The target was a DUF3562 domain-containing protein from Rhizobiaceae.

Target sequence: MPLEIDMTSDSFDKMVRFLVDDQAVSNDDIRAAIDELDEDLLTARYRSAPVPFERFRLRKVLRAVALERGVGCQSSNSG

Starting nanobody, numbered sequentially along the chain: QVQLQESGGGLVQPGGSLRLSCAASGRPLSVFAMGWFRQAPGKGREFVASISGGGGSTDYTDSVKGRFTISRDNAKNTMYLQMNNLKPEDTATYYCARGLGYSRSSALVDYDHWGQGTQVTVSS

Nothing was measured in the lab; all structures and mutation effects were computed.

Trial 1 combined p.Arg27Leu and p.Tyr102Pro. In CDR1, Arg27 lay against target Glu36 and salt-bridged Glu39; in CDR3, Tyr102 rested on target Met15, Phe18 and Leu19. This binder was predicted to fall far short of the reference, the best design so far (initially the starting nanobody). It could not be placed reliably, perhaps because a charge pair and a hydrophobic anchor disappeared together.

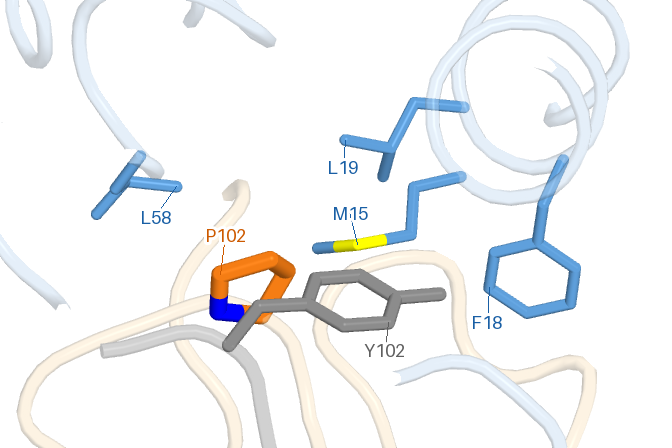
Binder p.Tyr102Pro beside target Met15, Phe18, Leu19 and Leu58, with the old side chain gray, the new orange and target residues blue. Each close-up shows one of several predicted models, with close polar atoms joined by dashes; the text follows the consensus of the predictions, so the two can differ.

Trial 2 paired p.Gly53Ala, at a CDR2 position without stable contacts, with p.Leu100Phe, where the CDR3 leucine touched target Pro52. The variant behaved as a compromised binder in the prediction. Its pose was uncertain, leaving no contacts to explain the loss.

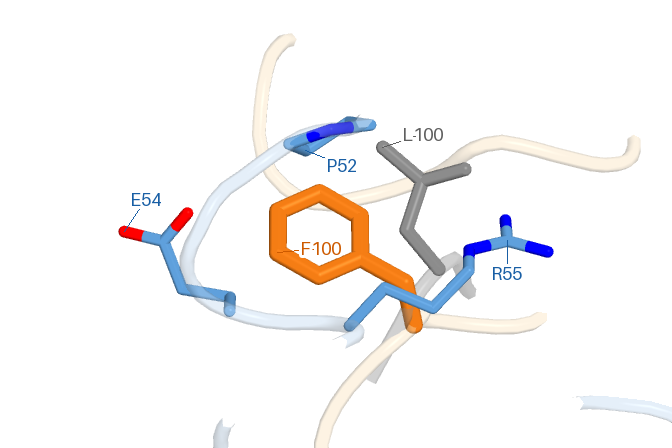
Binder p.Leu100Phe near target Pro52, Glu54 and Arg55.

Trial 3 introduced p.Arg27Asp and p.Ser103Asp. Arg27 paired with target Glu39, while Ser103 in CDR3 grazed target Glu54 and Arg57. Predicted association deteriorated sharply. No dependable pose emerged; aspartate at 27 would plausibly be repelled by the target's glutamates.

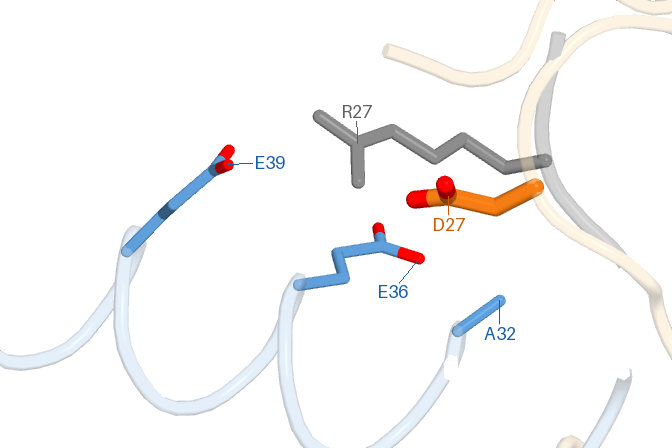
Binder p.Arg27Asp, overlaid on the earlier pose, near target Ala32, Glu36 and Glu39.

Trial 4 made p.Gly54Arg and p.Asp112Glu. Gly54 in CDR2 brushed target Phe18 and Asp22, and Asp112 in CDR3 salt-bridged target Arg55. Modelled binding was weaker than for the reference. Yet Glu112 kept that bridge and Arg54 added one to target Asp22, so the contacts did not explain the decline.

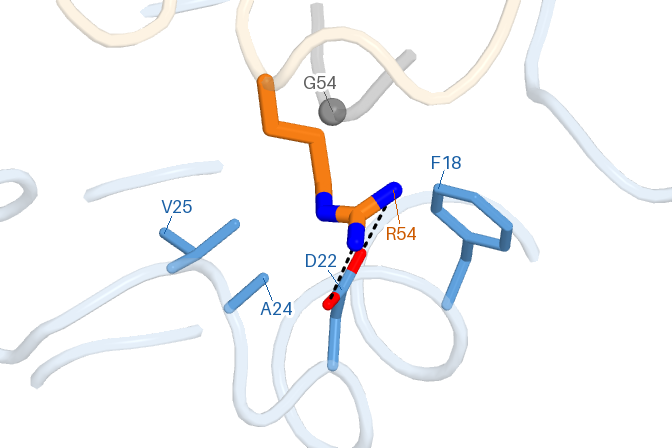
Binder p.Gly54Arg among target Phe18, Asp22, Ala24 and Val25.

Trial 5 combined p.Gly55Ser, at a CDR2 position with no lasting contact, and p.Asp112Asn, at the partner of target Arg55. This binder was predicted to outbind the reference and replaced it. Ser55 hydrogen-bonded to target Asp22 through both backbone and side chain, and binder Phe32 gained target Ala33. Asn112 only skimmed target Arg55, suggesting that the salt bridge was dispensable here.

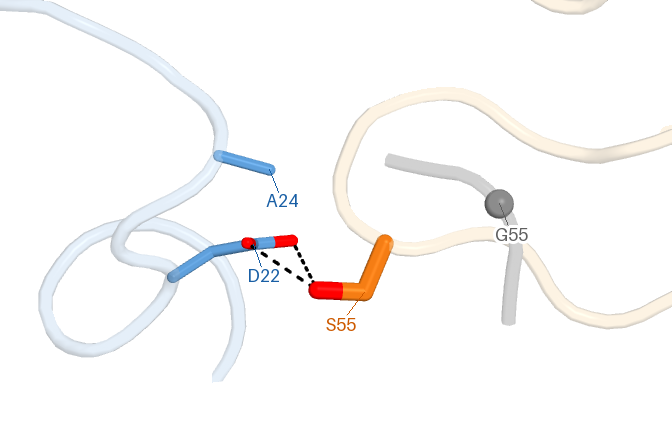
Binder p.Gly55Ser beside target Asp22 and Ala24.

Trial 6 tested p.Phe32Trp and p.Arg98Gln. Phe32 in CDR1 sat on target Ala33 and Leu58; Arg98 in CDR3 salt-bridged target Glu36, close to the like-charged Arg55. The variant was modelled as a severely compromised binder. Trp32 touched target Leu37 and Leu58, but Gln98 held nothing, and binder Arg27 and Leu100 lost their links to target Glu39 and Arg55, respectively. The missing charge or the larger ring may have unsettled the neighboring contacts.

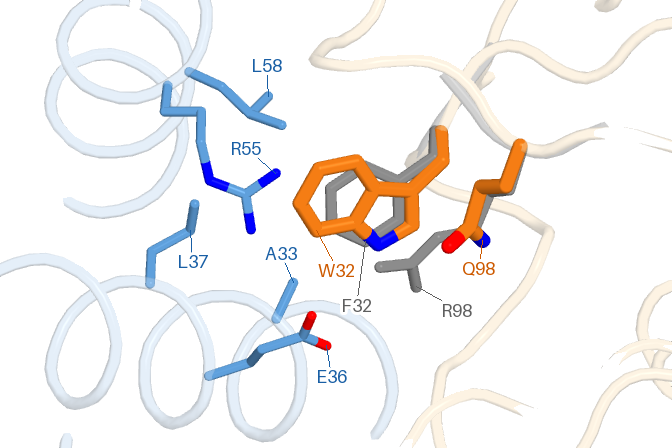
Binder p.Phe32Trp and p.Arg98Gln among target Ala33, Glu36, Leu37, Arg55 and Leu58.

Trial 7 brought p.Ser30Asn and p.Gly101Leu. Ser30 in CDR1 touched target Val25 and hydrogen-bonded to Asp29, while Gly101 in CDR3 grazed target Glu54 and Leu58. Association seemed to deteriorate in the prediction. Asn30 kept the bond and added one to the backbone of target Ala24, whereas Leu101 made little contact. Nearby packing was rearranged, with no clear cause for the loss.

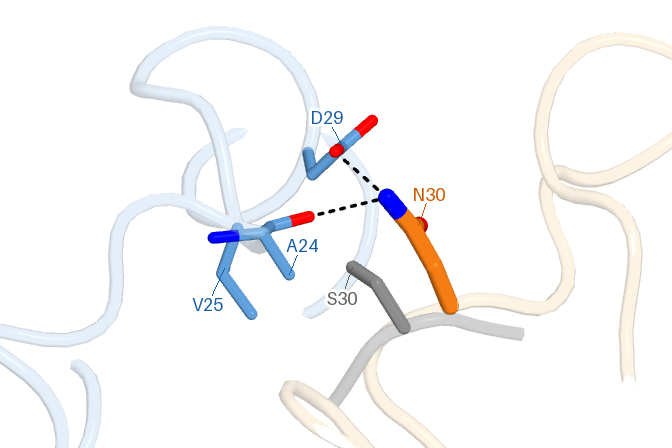
Binder p.Ser30Asn near target Ala24, Val25 and Asp29.

Trial 8 paired p.Ser55Gly with p.Ser103Tyr. Ser55 bonded to target Asp22, and Ser103 lightly touched target Met15, Glu54 and Arg57. Predicted binding was much weaker than for the reference. Neither replacement held a contact. Losing the Asp22 bonds probably contributed, though the tyrosine could also have hurt.

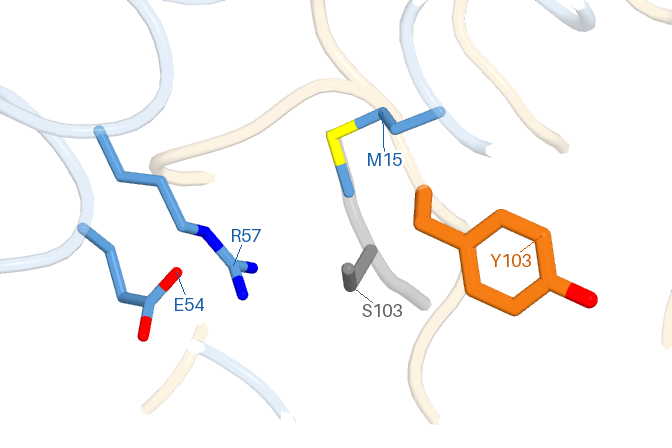
Binder p.Ser103Tyr near target Met15, Glu54 and Arg57.

Trial 9 made p.Ser30Leu and p.Phe32Tyr. Ser30 contacted target Val25 and Asp29, and Phe32 target Ala33 and Leu58. This binder was predicted to underperform the reference by a wide margin. Leu30 could not hydrogen-bond to Asp29, while Tyr32 bonded to target Glu36. The pose shifted and binder Ser55 let go of target Asp22, so one new bond apparently came at the cost of established ones.

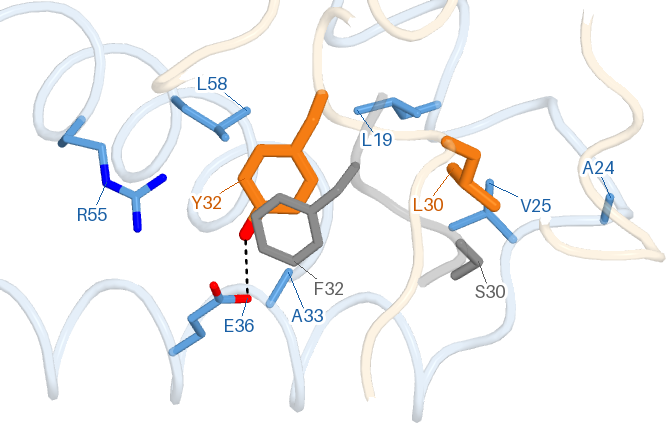
Binder p.Phe32Tyr and p.Ser30Leu among target Leu19, Val25, Ala33, Glu36 and Leu58.

Trial 10 introduced p.Ser57Pro in CDR2 and p.Val109Ser in CDR3, where neither old residue consistently touched the target. The variant behaved as an improved binder in the prediction and became the reference. The new residues made no stable contacts either; proline may have helped indirectly by stiffening CDR2.

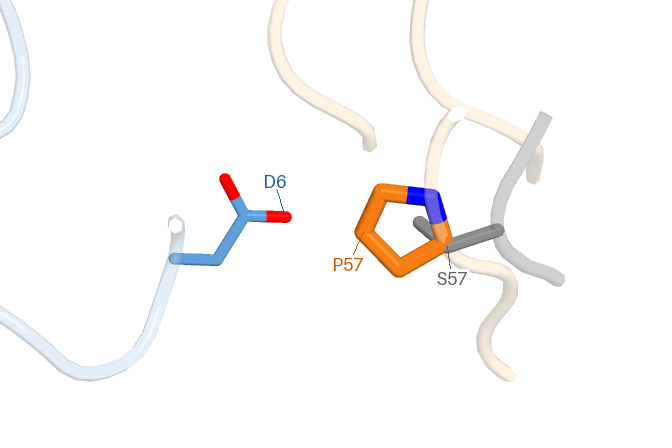
Binder p.Ser57Pro with target Asp6.

Trial 11 combined p.Ser30Arg and p.Asp110Glu. Ser30 hydrogen-bonded to target Asp29, and Asp110 in CDR3 lay near the like-charged target Glu54. Computed association deteriorated greatly. Arg30 salt-bridged Asp29, while Glu110 remained near Glu54. Position 30 may have had little room, or the longer acid may have increased repulsion.

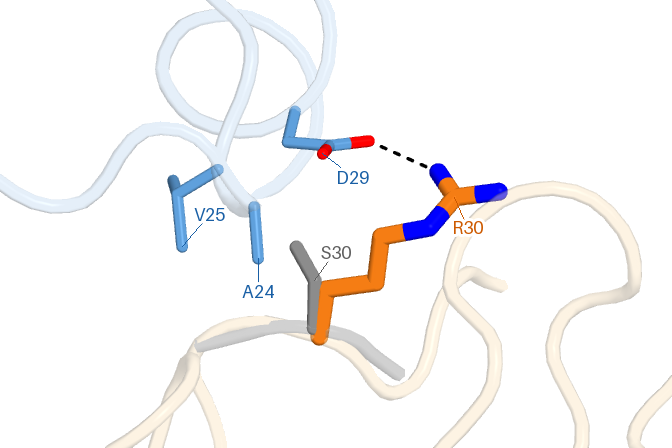
Binder p.Ser30Arg beside target Ala24, Val25 and Asp29.

Trial 12 tested p.Val31Ile and p.Tyr102Leu. Val31 in CDR1 touched target Leu62, and Tyr102 covered target Met15 and Leu19. Predicted binding was about the same as for the reference, which was retained. Ile31 additionally reached target Val25, Ala33 and Leu58, and Leu102 kept both contacts. Hydrophobic character seemed to matter more than exact shape, although opposing effects could have cancelled.

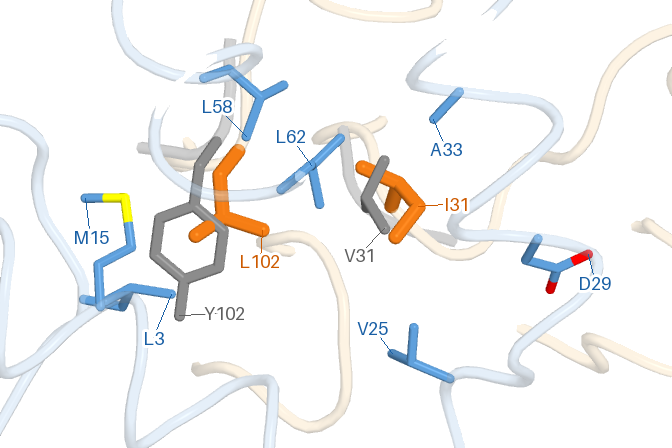
Binder p.Val31Ile and p.Tyr102Leu among target Met15, Val25, Ala33, Leu58 and Leu62.

Trial 13 paired p.Val31Pro, at the contact with target Leu62, with p.Pro57Gly, at a position lacking steady contacts. This binder was predicted to underperform the reference. Pro31 touched target Val25, Ala33 and Leu62, and Gly57 stayed unengaged. Since packing persisted, a constrained CDR1 or a looser CDR2 was a plausible cause.

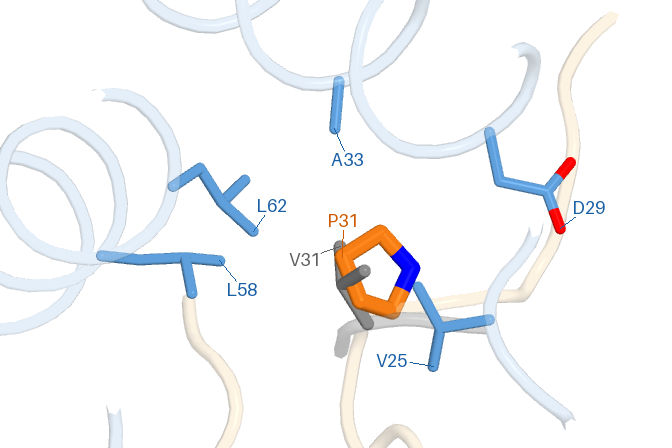
Binder p.Val31Pro among target Val25, Ala33, Leu58 and Leu62.

Trial 14 made p.Arg27Tyr and p.Ser103Ala. Arg27 engaged target Glu36 and Glu39, and Ser103 brushed target Met15. The variant was modelled as a poorer binder. Both positions lost contact, and although binder Tyr102 picked up target Phe18, this apparently could not offset the missing salt bridge.

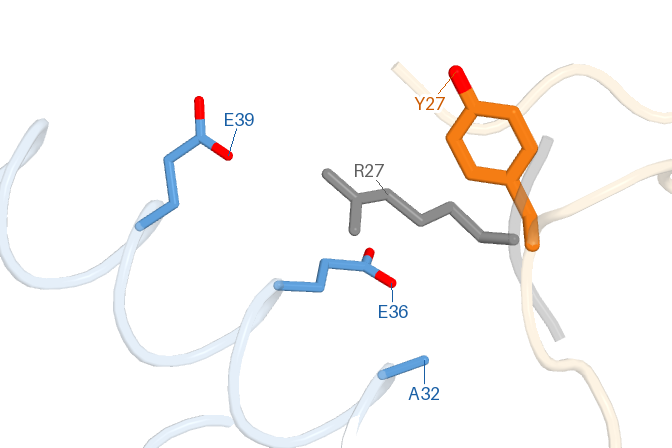
Binder p.Arg27Tyr near target Ala32, Glu36 and Glu39.

Trial 15 brought p.Ser55Asn and p.Ser103Trp, replacing the serines that bonded to target Asp22 and grazed target Met15, respectively. Predicted association declined. Trp103 settled against Met15, but Asn55 hardly reached Asp22, suggesting that serine's short hydroxyl side chain suited this aspartate better than an amide.

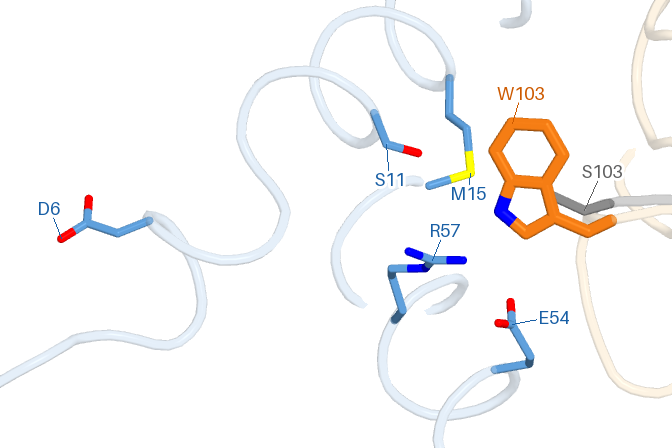
Binder p.Ser103Trp near target Met15, Glu54 and Arg57.

Trial 16 introduced p.Pro28Thr and p.Leu29Ile in CDR1. Pro28 lay on target Asp29 and Ala32, while Leu29 had no stable contact. Modelled binding was stronger than for the reference, and both mutations were carried forward. Thr28 rested on target Ala32 and Ala33, and Ile29 remained unengaged. Binder Arg27 gained a salt bridge to target Asp40, despite nearing Arg55, and binder Phe32 reached target Glu36. The loop had perhaps seated better against the acidic helix.

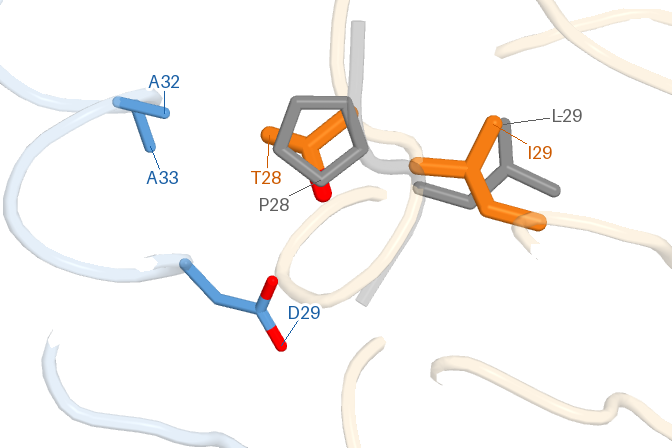
Binder p.Pro28Thr and p.Leu29Ile beside target Asp29, Ala32 and Ala33.

Trial 17 combined p.Arg27Gly and p.Gly56Ala. Arg27 salt-bridged target Glu36, Glu39 and Asp40, and Gly56 in CDR2 skimmed target Phe18. This binder was predicted to trail the reference. Neither new residue kept contact. Binder Thr28 gained a hydrogen bond to target Asp29, probably too little to replace the arginine's charge pairing.

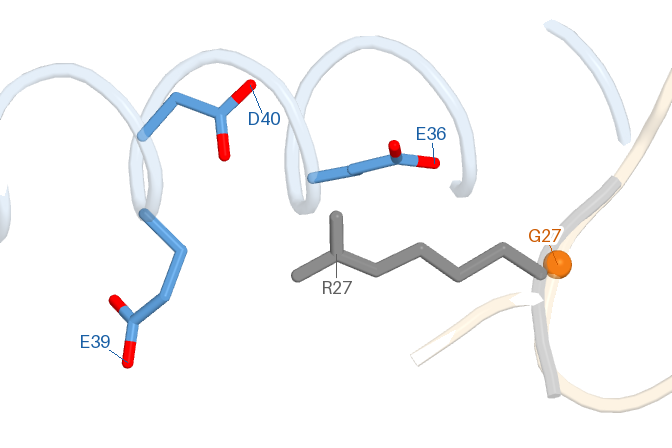
Binder p.Arg27Gly near target Glu36, Glu39 and Asp40.

Trial 18 tested p.Gly54Arg and p.Gly99Ser. Gly54 lightly touched target Asp22, Ala24 and Val25, and Gly99 in CDR3 grazed target Arg55. The variant behaved as a heavily compromised binder in the prediction. Arg54 again bridged to target Asp22 and Ser99 lost contact, while the pose moved and binder Arg27 lost target Glu36 and Asp40. Either glycine may have been needed for a close fit.

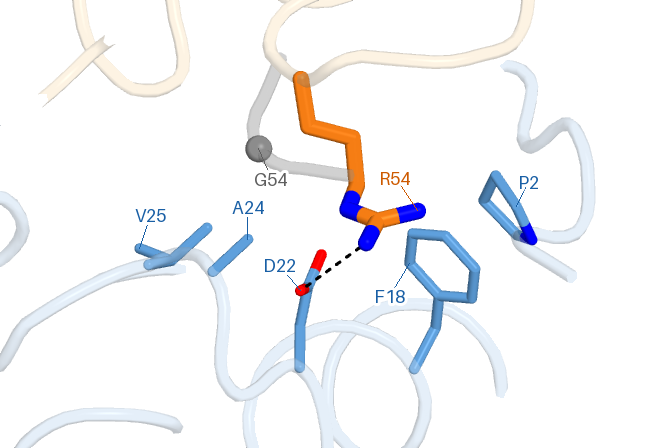
Binder p.Gly54Arg among target Phe18, Asp22, Ala24 and Val25.

The best design came from trial 16 and carried p.Pro28Thr, p.Leu29Ile, p.Gly55Ser, p.Ser57Pro, p.Val109Ser and p.Asp112Asn. It was predicted to bind far better than the starting nanobody, with a confidently modelled interface.

Final sequence: QVQLQESGGGLVQPGGSLRLSCAASGRTISVFAMGWFRQAPGKGREFVASISGGSGPTDYTDSVKGRFTISRDNAKNTMYLQMNNLKPEDTATYYCARGLGYSRSSALSDYNHWGQGTQVTVSS

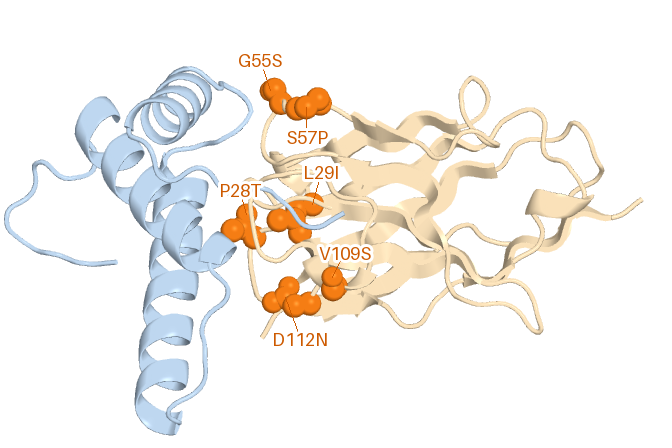
The whole final complex, with the target pale blue, the binder pale orange and side chains differing from the start as orange spheres.

Because mutations came in pairs, individual preferences remained inferences. The predictions favored arginines at binder positions 27 and 98, facing the target's acidic Glu36, Glu39 and Asp40, and small hydroxyl side chains at 30 and 55, bonding to target Asp29 and Asp22. Threonine at 28, alongside isoleucine at 29, suited target Ala32 and Ala33.

They also favored hydrophobic binder residues: valine or isoleucine at 31 against target Val25 and Leu62, phenylalanine at 32 against Ala33, Leu37 and Leu58, leucine at 100 against Pro52, and tyrosine or leucine at 102 against Met15 and Leu19. Changes to avoid, on these predictions, were removing either arginine, enlarging binder positions 30, 32 or 54, and replacing Ser55. An added salt bridge did not pay when established contacts were lost with it.